Binder design against an HD/PDEase domain protein

The starting design was an 80-residue helical minibinder, set against an HD/PDEase domain-containing protein from Candidatus Woesearchaeota. All structures and binding effects described here were computed, and none was measured.

Target sequence: MIPSREQCLRVLDEMPENVKQHCFAVEAIAVREAERLGADVKLCSRAALLHDCRRLSPEHADVAADLVAAKCWPELATAIRRHPLHCILTDPPHTMEERIVFYADKRVIGSKEVSLDERLSDIVERYGKDPQSKKTLLAAAQKARELEEQLRANSGSLQSRLPPQERTKENIHSQD

Starting binder sequence: MKSYRERFLEALKNLDFEELYKLFKELYEGSDDGDEKISEEEAKKFFKKHLLETLEHFKKYLSEKQYKEVKKKIEEELKK

Predicted complex (target, then binder):
Amino acid sequence: MIPSREQCLRVLDEMPENVKQHCFAVEAIAVREAERLGADVKLCSRAALLHDCRRLSPEHADVAADLVAAKCWPELATAIRRHPLHCILTDPPHTMEERIVFYADKRVIGSKEVSLDERLSDIVERYGKDPQSKKTLLAAAQKARELEEQLRANSGSLQSRLPPQERTKENIHSQD
Amino acid sequence: MKSYRERFLEALKNLDFEELYKLFKELYEGSDDGDEKISEEEAKKFFKKHLLETLEHFKKYLSEKQYKEVKKKIEEELKK
């Protein structure tokens, strides 16, 4: 069962304003990507809203995933549990919706949309202080870049799934 | 150096609420989700609400006796 947006906002109200604004920014990107890719927009919206609903807790992705599963929202749980960057190496996002939520979270610093490269550089600088952590984070970052290429190929695939003459028109107009 | 998991478990087993609140504040202020600092009073208010949930998350690392003792003390802390 997928919660309503209002149910998610009530859960998120327990968090400080900066965490709420971060989750809203991630939701906006996740919805945009889900619409573009033909994925489950509601699931992406709700998983994005709740991915940091336990940001104040140790191991916050697992705590948030367990919370939503306990609320009978199991479809959100795997997208939330797998959203941290390191999971792409050990328990990667699998479904399109999980991949969209993972990606959307890596397009935000604070409440501001940024490039994937900017976000990944920030993560490596904050958390890659020793050589082993840096090596692991750089490997995860490379996998995240591959994920972005896969998602962009699917969106460009509207044009490669359509006859060639239609592809040219959409490129010109979609830049807006 | 001890992981946050190890530090939280040790603080829970020792019933060290001051250390628990310090660890929660440290995690919050060290995050890349924002630059905002949180006051000690706000930190205690937020983290106090989440103490039982945190215990349940770490339950698998505690003996049944440890879990029951820690839970009782958290419930007493919540009444303060």
């Amino acid at each position: 069962m997928i919660p309503s947006r209002e149910q998610c906002l009530r859960v998120l109200d327990e968090m400080p304003e900066n965490v709420k604004q971060h989750c809203f920014a991630v939701e906006a990107i996740a919805v945009r990507e889900a619409e573009r890719l033909g994925a489950d927009v509601k699931l992406c919206s709700r998983a994005a809203l709740l991915h940091d609903c336990r940001r104040l807790s140790p191991e916050h992705a697992d705590v948030a995933a367990d919370l939503v599963a306990a609320k009978c929202w199991p479809e959100l749980a795997t997208a939330i549990r797998r959203h941290p960057l390191h999971c792409i190496l050990t328990d990667p996002p699998h479904t399109m919706e999980e991949r969209i939520v993972f990606y959307a979270d890596k397009r935000v610093i604070g409440s501001k949309e940024v490039s994937l490269d900017e976000r990944l550089s920030d993560i490596v600088e904050r958390y890659g202080k020793d050589p082993q952590s840096k090596k692991t984070l750089l490997a995860a970052a490379q996998k995240a870049r591959e994920l972005e290429e896969q998602l962009r190929a699917n969106s460009g695939s509207l044009q490669s799934r359509l006859p060639p003459q239609e592809r040219t028109k959409e490129n010109i107009h979609s830049q807006d | 150096m001890k992981s946050y998991r190890e530090r939280f478990l040790e603080a829970l087993k020792n019933l060290d609420f001051e250390e628990l609140y310090k660890l929660f504040k440290e995690l919050y202020e060290g995050s890349d989700d924002g630059d905002e600092k949180i006051s000690e009073e706000e930190a205690k208010k937020f983290f106090k609400k989440h103490l039982l949930e945190t215990l349940e998350h770490f339950k698998k690392y505690l003996s049944e006796k440890q879990y029951k003792e820690v839970k009782k003390k958290i419930e007493e802390e919540l009444k303060k």

The binder's three helices gathered around the target loop running from Arg54 to Glu59. Binder Phe8, Phe24, Leu27, Thr54 and Phe58 surrounded target Pro58, while binder Tyr28, Phe46 and Phe47 lay against target Leu56. Salt bridges joined binder Arg5, Asp32, Asp33 and Glu53 to target Glu59, Arg119, Arg55 and Arg54, respectively. Each mutant was compared with the incumbent, the best design up to that point.

1. R5K replaced the arginine in the binder's first helix that formed a salt bridge with target Glu59. Predicted affinity was lower than the incumbent's. Lys5 kept the positive charge but only grazed Glu59, suggesting that arginine's reach and broad guanidinium group were needed for the pairing. The starting design stayed.

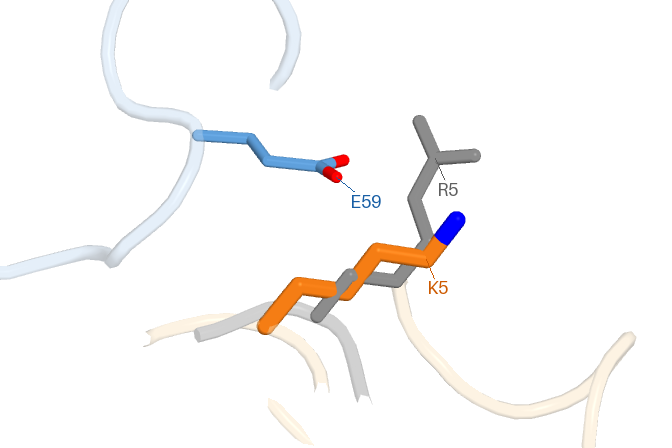
R5K beside target Glu59, with the old side chain gray, the new one orange and target residues blue. Throughout, dashed lines are the polar contacts of just the one model drawn; the text goes by what most predictions agree on, which may be fewer bonds.

2. H57I changed a histidine in the binder's third helix that hydrogen-bonded to target Glu59 and rested against target Val63. The computed consequence was a loss in binding. Ile57 still met Val63, but its hydrocarbon side chain could offer the carboxylate no hydrogen bond, which probably explained the decline. His57 was retained.

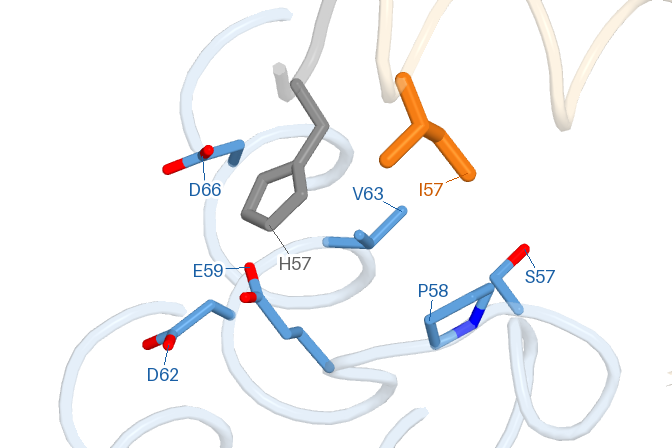
H57I among target Glu59, Asp62, Val63 and Asp66.

3. D32E lengthened an acidic residue in the binder loop between the second and third helices. Asp32 had bridged to target Arg119, touched target Arg126 and sat near the like charge of target Asp122. In a word, the prediction was better. Glu32 kept the bridge and remained near Asp122, while binder Asp33 and Thr54 gained hydrogen bonds to target Asn18 and Ser57. The extra methylene may have let the loop settle more comfortably. This mutant became the incumbent.

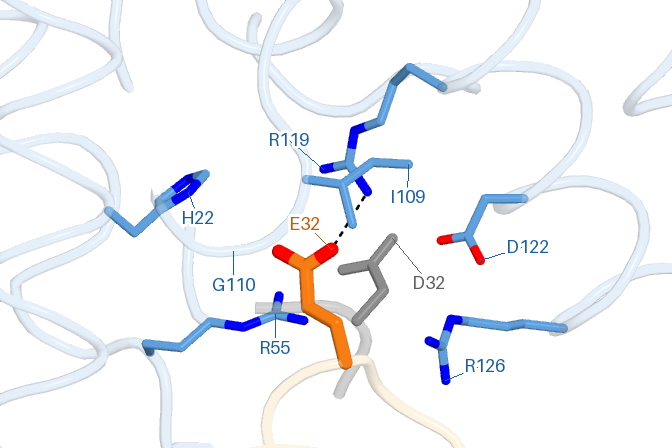
D32E near target Gly110, Arg119, Asp122 and Arg126.

4. D33F altered the next residue of the binder loop, which had a hydrogen bond to target Asn18 and a salt bridge to target Arg55. The mutant was expected to be better able to bind. Phe33 lay against target Asn18, Val19, His22 and Arg55, with its backbone hydrogen-bonded to Asn18, and binder Glu32 now bonded to the backbone of target Gly110. Covering this patch with a ring apparently outweighed the lost bridge. D33F was carried forward with D32E.

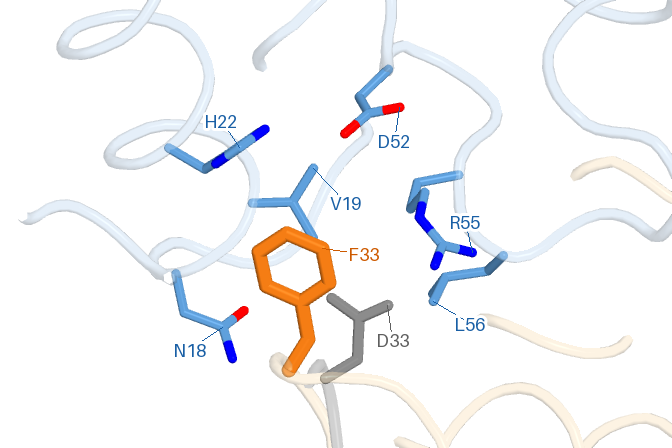
D33F among target Asn18, Val19, His22 and Arg55.

5. L23V shortened a residue in the binder's second helix that had no persistent contact with the target. Modelled binding decreased. Val23 just brushed target Pro58, while binder Tyr4 and Thr54 lost contact with that proline. The effect was probably indirect, since a smaller, β-branched residue can disturb a helix and its packing. Leu23 stayed.

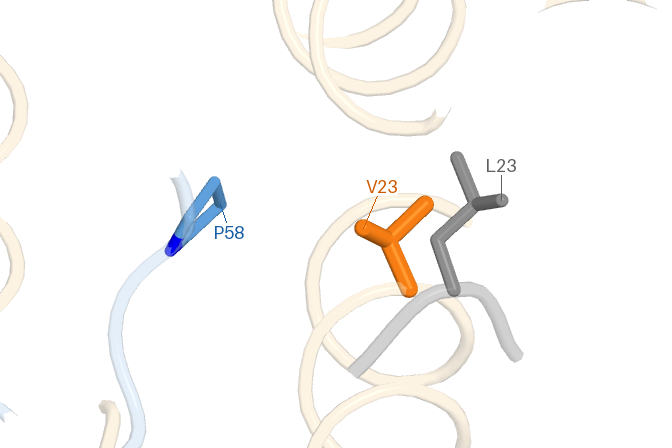
L23V near target Pro58.

6. H50N replaced a histidine in the binder's third helix that hydrogen-bonded to target Glu14 and leaned on target Arg54. Predicted affinity fell below the incumbent's. Asn50 still touched Arg54 but lost the bond to Glu14, perhaps because the shorter amide could not serve both partners as the ring had. The replacement was dropped.

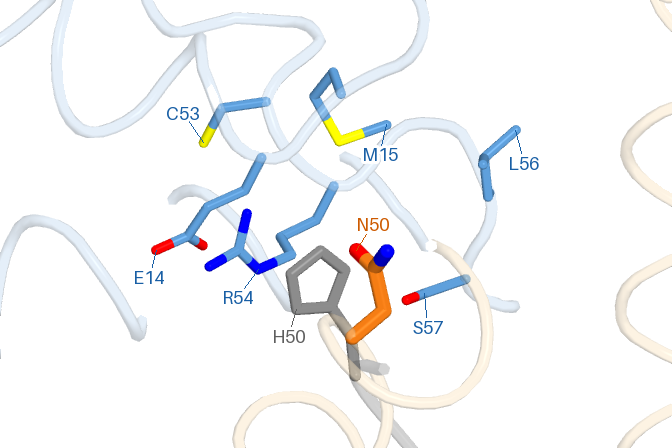
H50N with target Glu14, Arg54 and Ser57.

7. F33Y added a hydroxyl to the binder loop's ring, which sat against target Asn18, Val19, His22 and Arg55. For complex formation, the prediction was a loss. Tyr33 kept those contacts and added hydrogen bonds to target His22 and Asp52, but binder Glu32 left target Gly110 and binder His50 lost its bond to target Glu14. The new bonds may not have repaid those losses and the cost of stripping water from the hydroxyl. Phe33 remained.

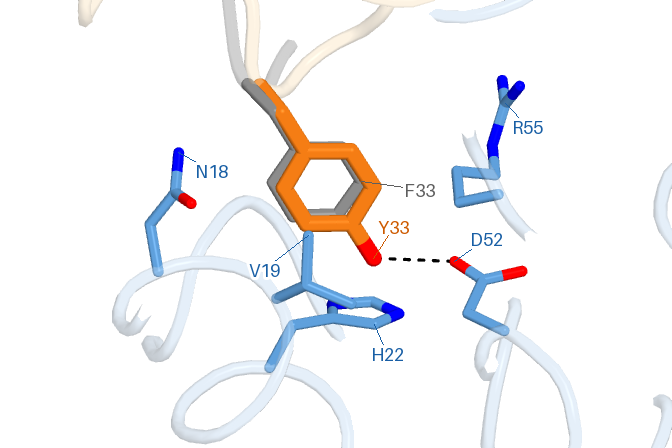
F33Y among target Asn18, Val19, His22, Asp52 and Arg55.

8. F58M exchanged a ring in the binder's third helix, lying against target Pro58 and Glu59, for a flexible chain. The computed verdict was much worse. Met58 reached only Pro58, and binder Glu36 and His50 lost hydrogen bonds to target Asn18 and Glu14. Proline stacks well on aromatic faces, and methionine probably made a poorer seat for it. The incumbent stood.

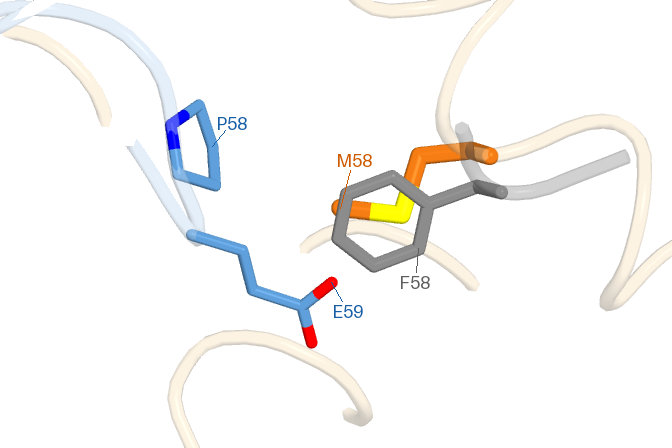
F58M beside target Pro58 and Glu59.

9. E32D restored the original aspartate in the binder loop, where glutamate now bridged to target Arg119 and bonded to the backbone of target Gly110. The mutant was predicted to be far less able to bind. Asp32 kept the bridge but bonded to Gly110 through its own backbone, and binder Ser31 and Phe33 lost backbone bonds to target Arg126 and Asn18. As with the third mutant, side-chain length seemed to govern how the loop sat. Glu32 was kept.

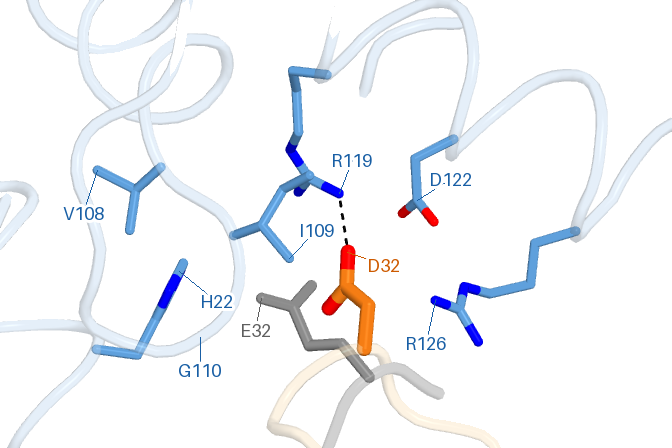
E32D near target Gly110, Arg119, Asp122 and Arg126.

10. D35L put a hydrophobic residue in the binder loop where aspartate had formed a salt bridge with target Arg126. Expected binding strength decreased. Leu35 found no lasting partner on the target, so the likely cause was an ion pair surrendered for nothing in return. Asp35 stayed.

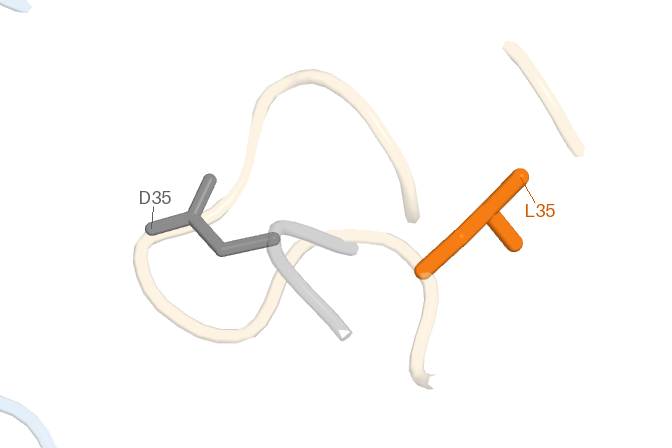
D35L, with the old binder laid onto the new pose and no target residue close enough to draw.

11. R5W placed a bulky ring in the binder's first helix, at the arginine paired with target Glu59. Predicted affinity was far lower. Trp5 rested on Glu59 but had no charge to pair with it, and the bridge from binder Asp35 to target Arg126 also disappeared. Together with R5K, this suggested that neither bulk nor charge alone could stand in for arginine, which was retained.

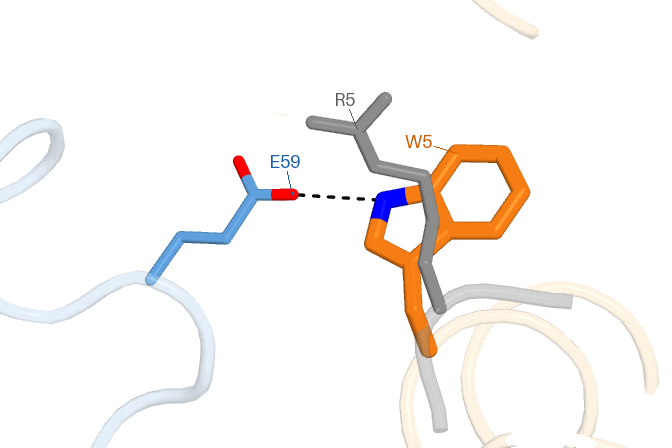
R5W beside target Glu59.

12. F8K introduced a charge in the binder's first helix, where phenylalanine had pressed against target Pro58. The computed result was a large loss in binding. No reliable placement of the complex emerged, so new contacts could not be described. A lysine within the hydrophobic cluster plausibly disrupted the proline's seat or the binder's own core. The mutant was discarded.

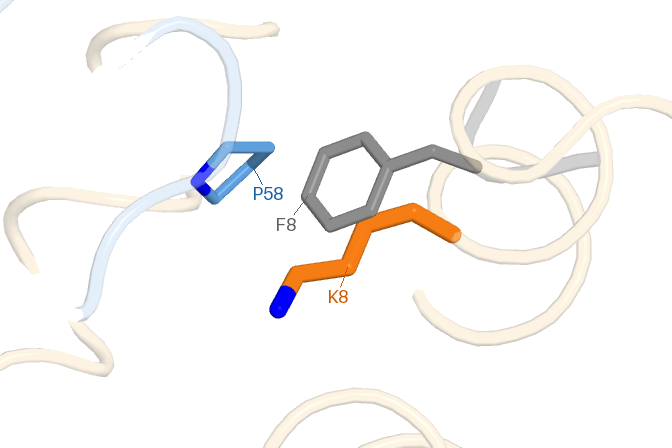
F8K near target Pro58.

13. Y4G removed the side chain of another residue in the binder's first helix that touched target Pro58. The prediction came out worse. Gly4 made no regular contact, and binder Asp35 lost its bridge to target Arg126. Losing the ring probably loosened the packing around the proline, and glycine also tends to destabilize helices. Tyr4 remained.

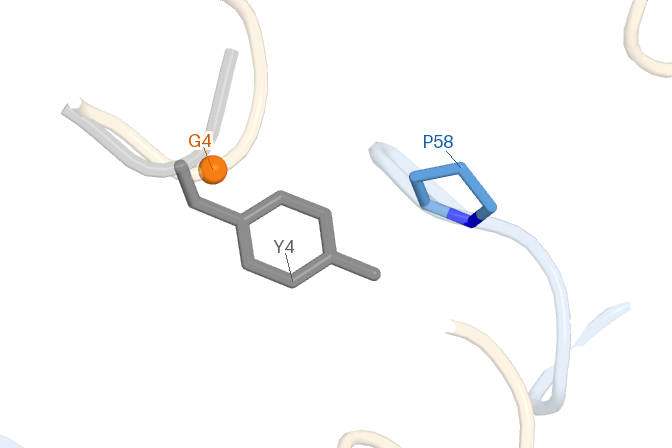
Y4G near target Pro58.

14. F46I put a smaller hydrophobic residue in the binder's third helix, where phenylalanine had touched target Met15, Pro16 and Leu56. The binder was now expected to hold the target better. Ile46 kept Pro16 and Leu56, binder Phe24 gained contact with target Ser57 and Pro58, and binder Tyr28 hydrogen-bonded to target Asn18. Although binder Tyr4 and Thr54 left Pro58, the reduced bulk may have let the second helix sit closer. This mutant became the incumbent.

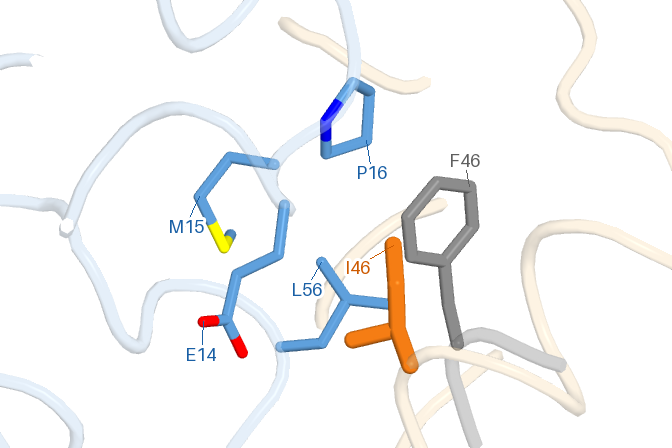
F46I among target Glu14, Met15, Pro16 and Leu56.

15. H50D placed an acid in the binder's third helix, where histidine now hydrogen-bonded to both target Glu14 and Arg54. Modelled binding decreased sharply. Asp50 made a salt bridge with Arg54 and a hydrogen bond to target Ser57, but lost Glu14, whose negative charge would be expected to repel it. Asparagine had also lost its bond to Glu14, suggesting that engaging both partners mattered. His50 was kept.

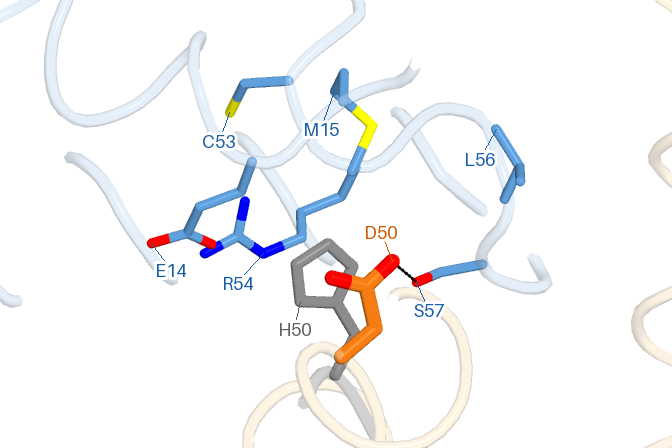
H50D with target Glu14, Arg54 and Ser57.

16. E53D shortened the acid in the binder's third helix that bridged to target Arg54. Predicted affinity was similar to the incumbent's. Asp53 made the same bridge, perhaps because the long, flexible arginine could adjust to either length. With no clear gain, Glu53 stayed.

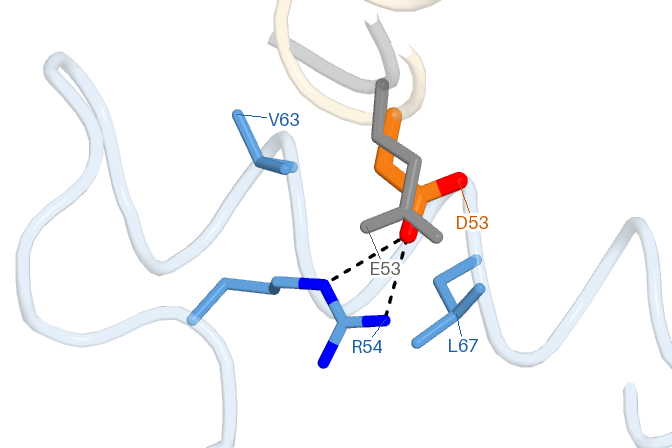
E53D near target Arg54, Val63 and Leu67.

17. E32Y put an aromatic ring in the binder loop, replacing the glutamate that held target Arg119 and Gly110. The modelled effect on binding was a loss. Tyr32 lay against target Ile109, Gly110 and Arg119 and hydrogen-bonded to target His22, but the salt bridge and the bond to Gly110 were gone. Given the aspartate results, this position seemed to need both negative charge and reach. The replacement was not kept.

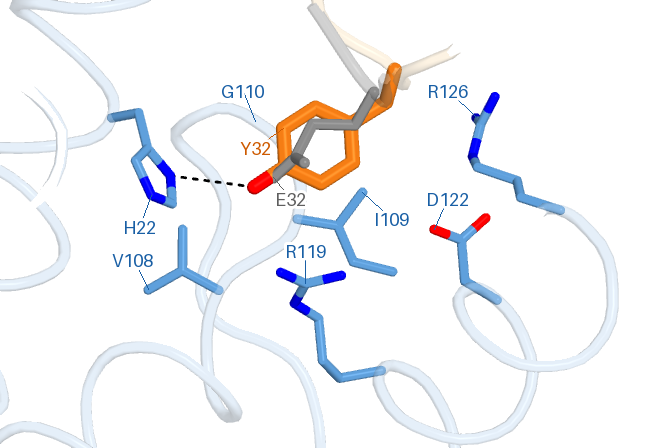
E32Y among target His22, Ile109, Gly110 and Arg119.

18. E53N substituted a neutral amide for the acid in the binder's third helix that paired with target Arg54. Binding was predicted to be worse. Asn53 hydrogen-bonded to Arg54 and touched target Leu67, but could form no salt bridge. Since the similarly sized aspartate had been tolerated, the missing charge was the likely cause. The incumbent was unchanged.

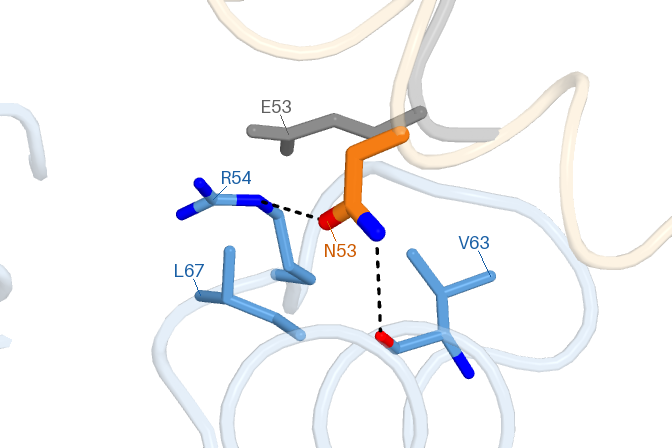
E53N near target Arg54, Val63 and Leu67.

The best design overall carried D32E, D33F and F46I. It was predicted to bind far better than the starting design, and its interface was modelled with confidence.

Final binder sequence: MKSYRERFLEALKNLDFEELYKLFKELYEGSEFGDEKISEEEAKKIFKKHLLETLEHFKKYLSEKQYKEVKKKIEEELKK

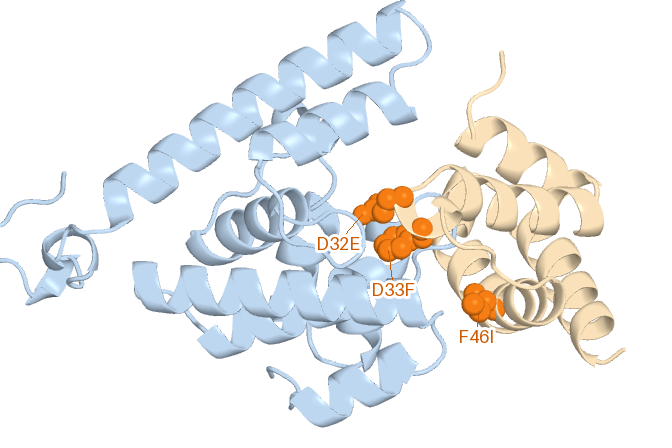
The final complex, with the target pale blue, the binder pale orange and the side chains that differ from the start as orange spheres.

For this target, the predictions favored a hydrophobic seat around its Pro58, with phenylalanine at binder positions 8 and 58, supported by binder Phe24 and Leu27. Binder Tyr4 and Leu23 were worth keeping even without steady contacts in the final complex. Against target Pro16 and Leu56, isoleucine was preferred to phenylalanine at binder position 46. The patch formed by target Asn18, Val19, His22 and Arg55 was best served by a plain phenyl ring at binder position 33.

Around these surfaces, the predictions favored closely matched polar partners. Target Glu59 called for binder Arg5 and His57, and target Arg119 and Gly110 for glutamate at binder position 32. Target Glu14 and Arg54 were best met by binder His50, with either acid at binder position 53 to pair with Arg54. Binder Asp35, which had reached target Arg126 in earlier models, was preferred to leucine.

The changes to avoid, on these predictions, were charge or flexible chains in place of the rings around target Pro58, an acid beside target Glu14, and neutral replacements for the charged residues at binder positions 5, 32, 35 and 53. New hydrogen bonds or salt bridges did not ensure better predicted binding when established contacts were lost along the way.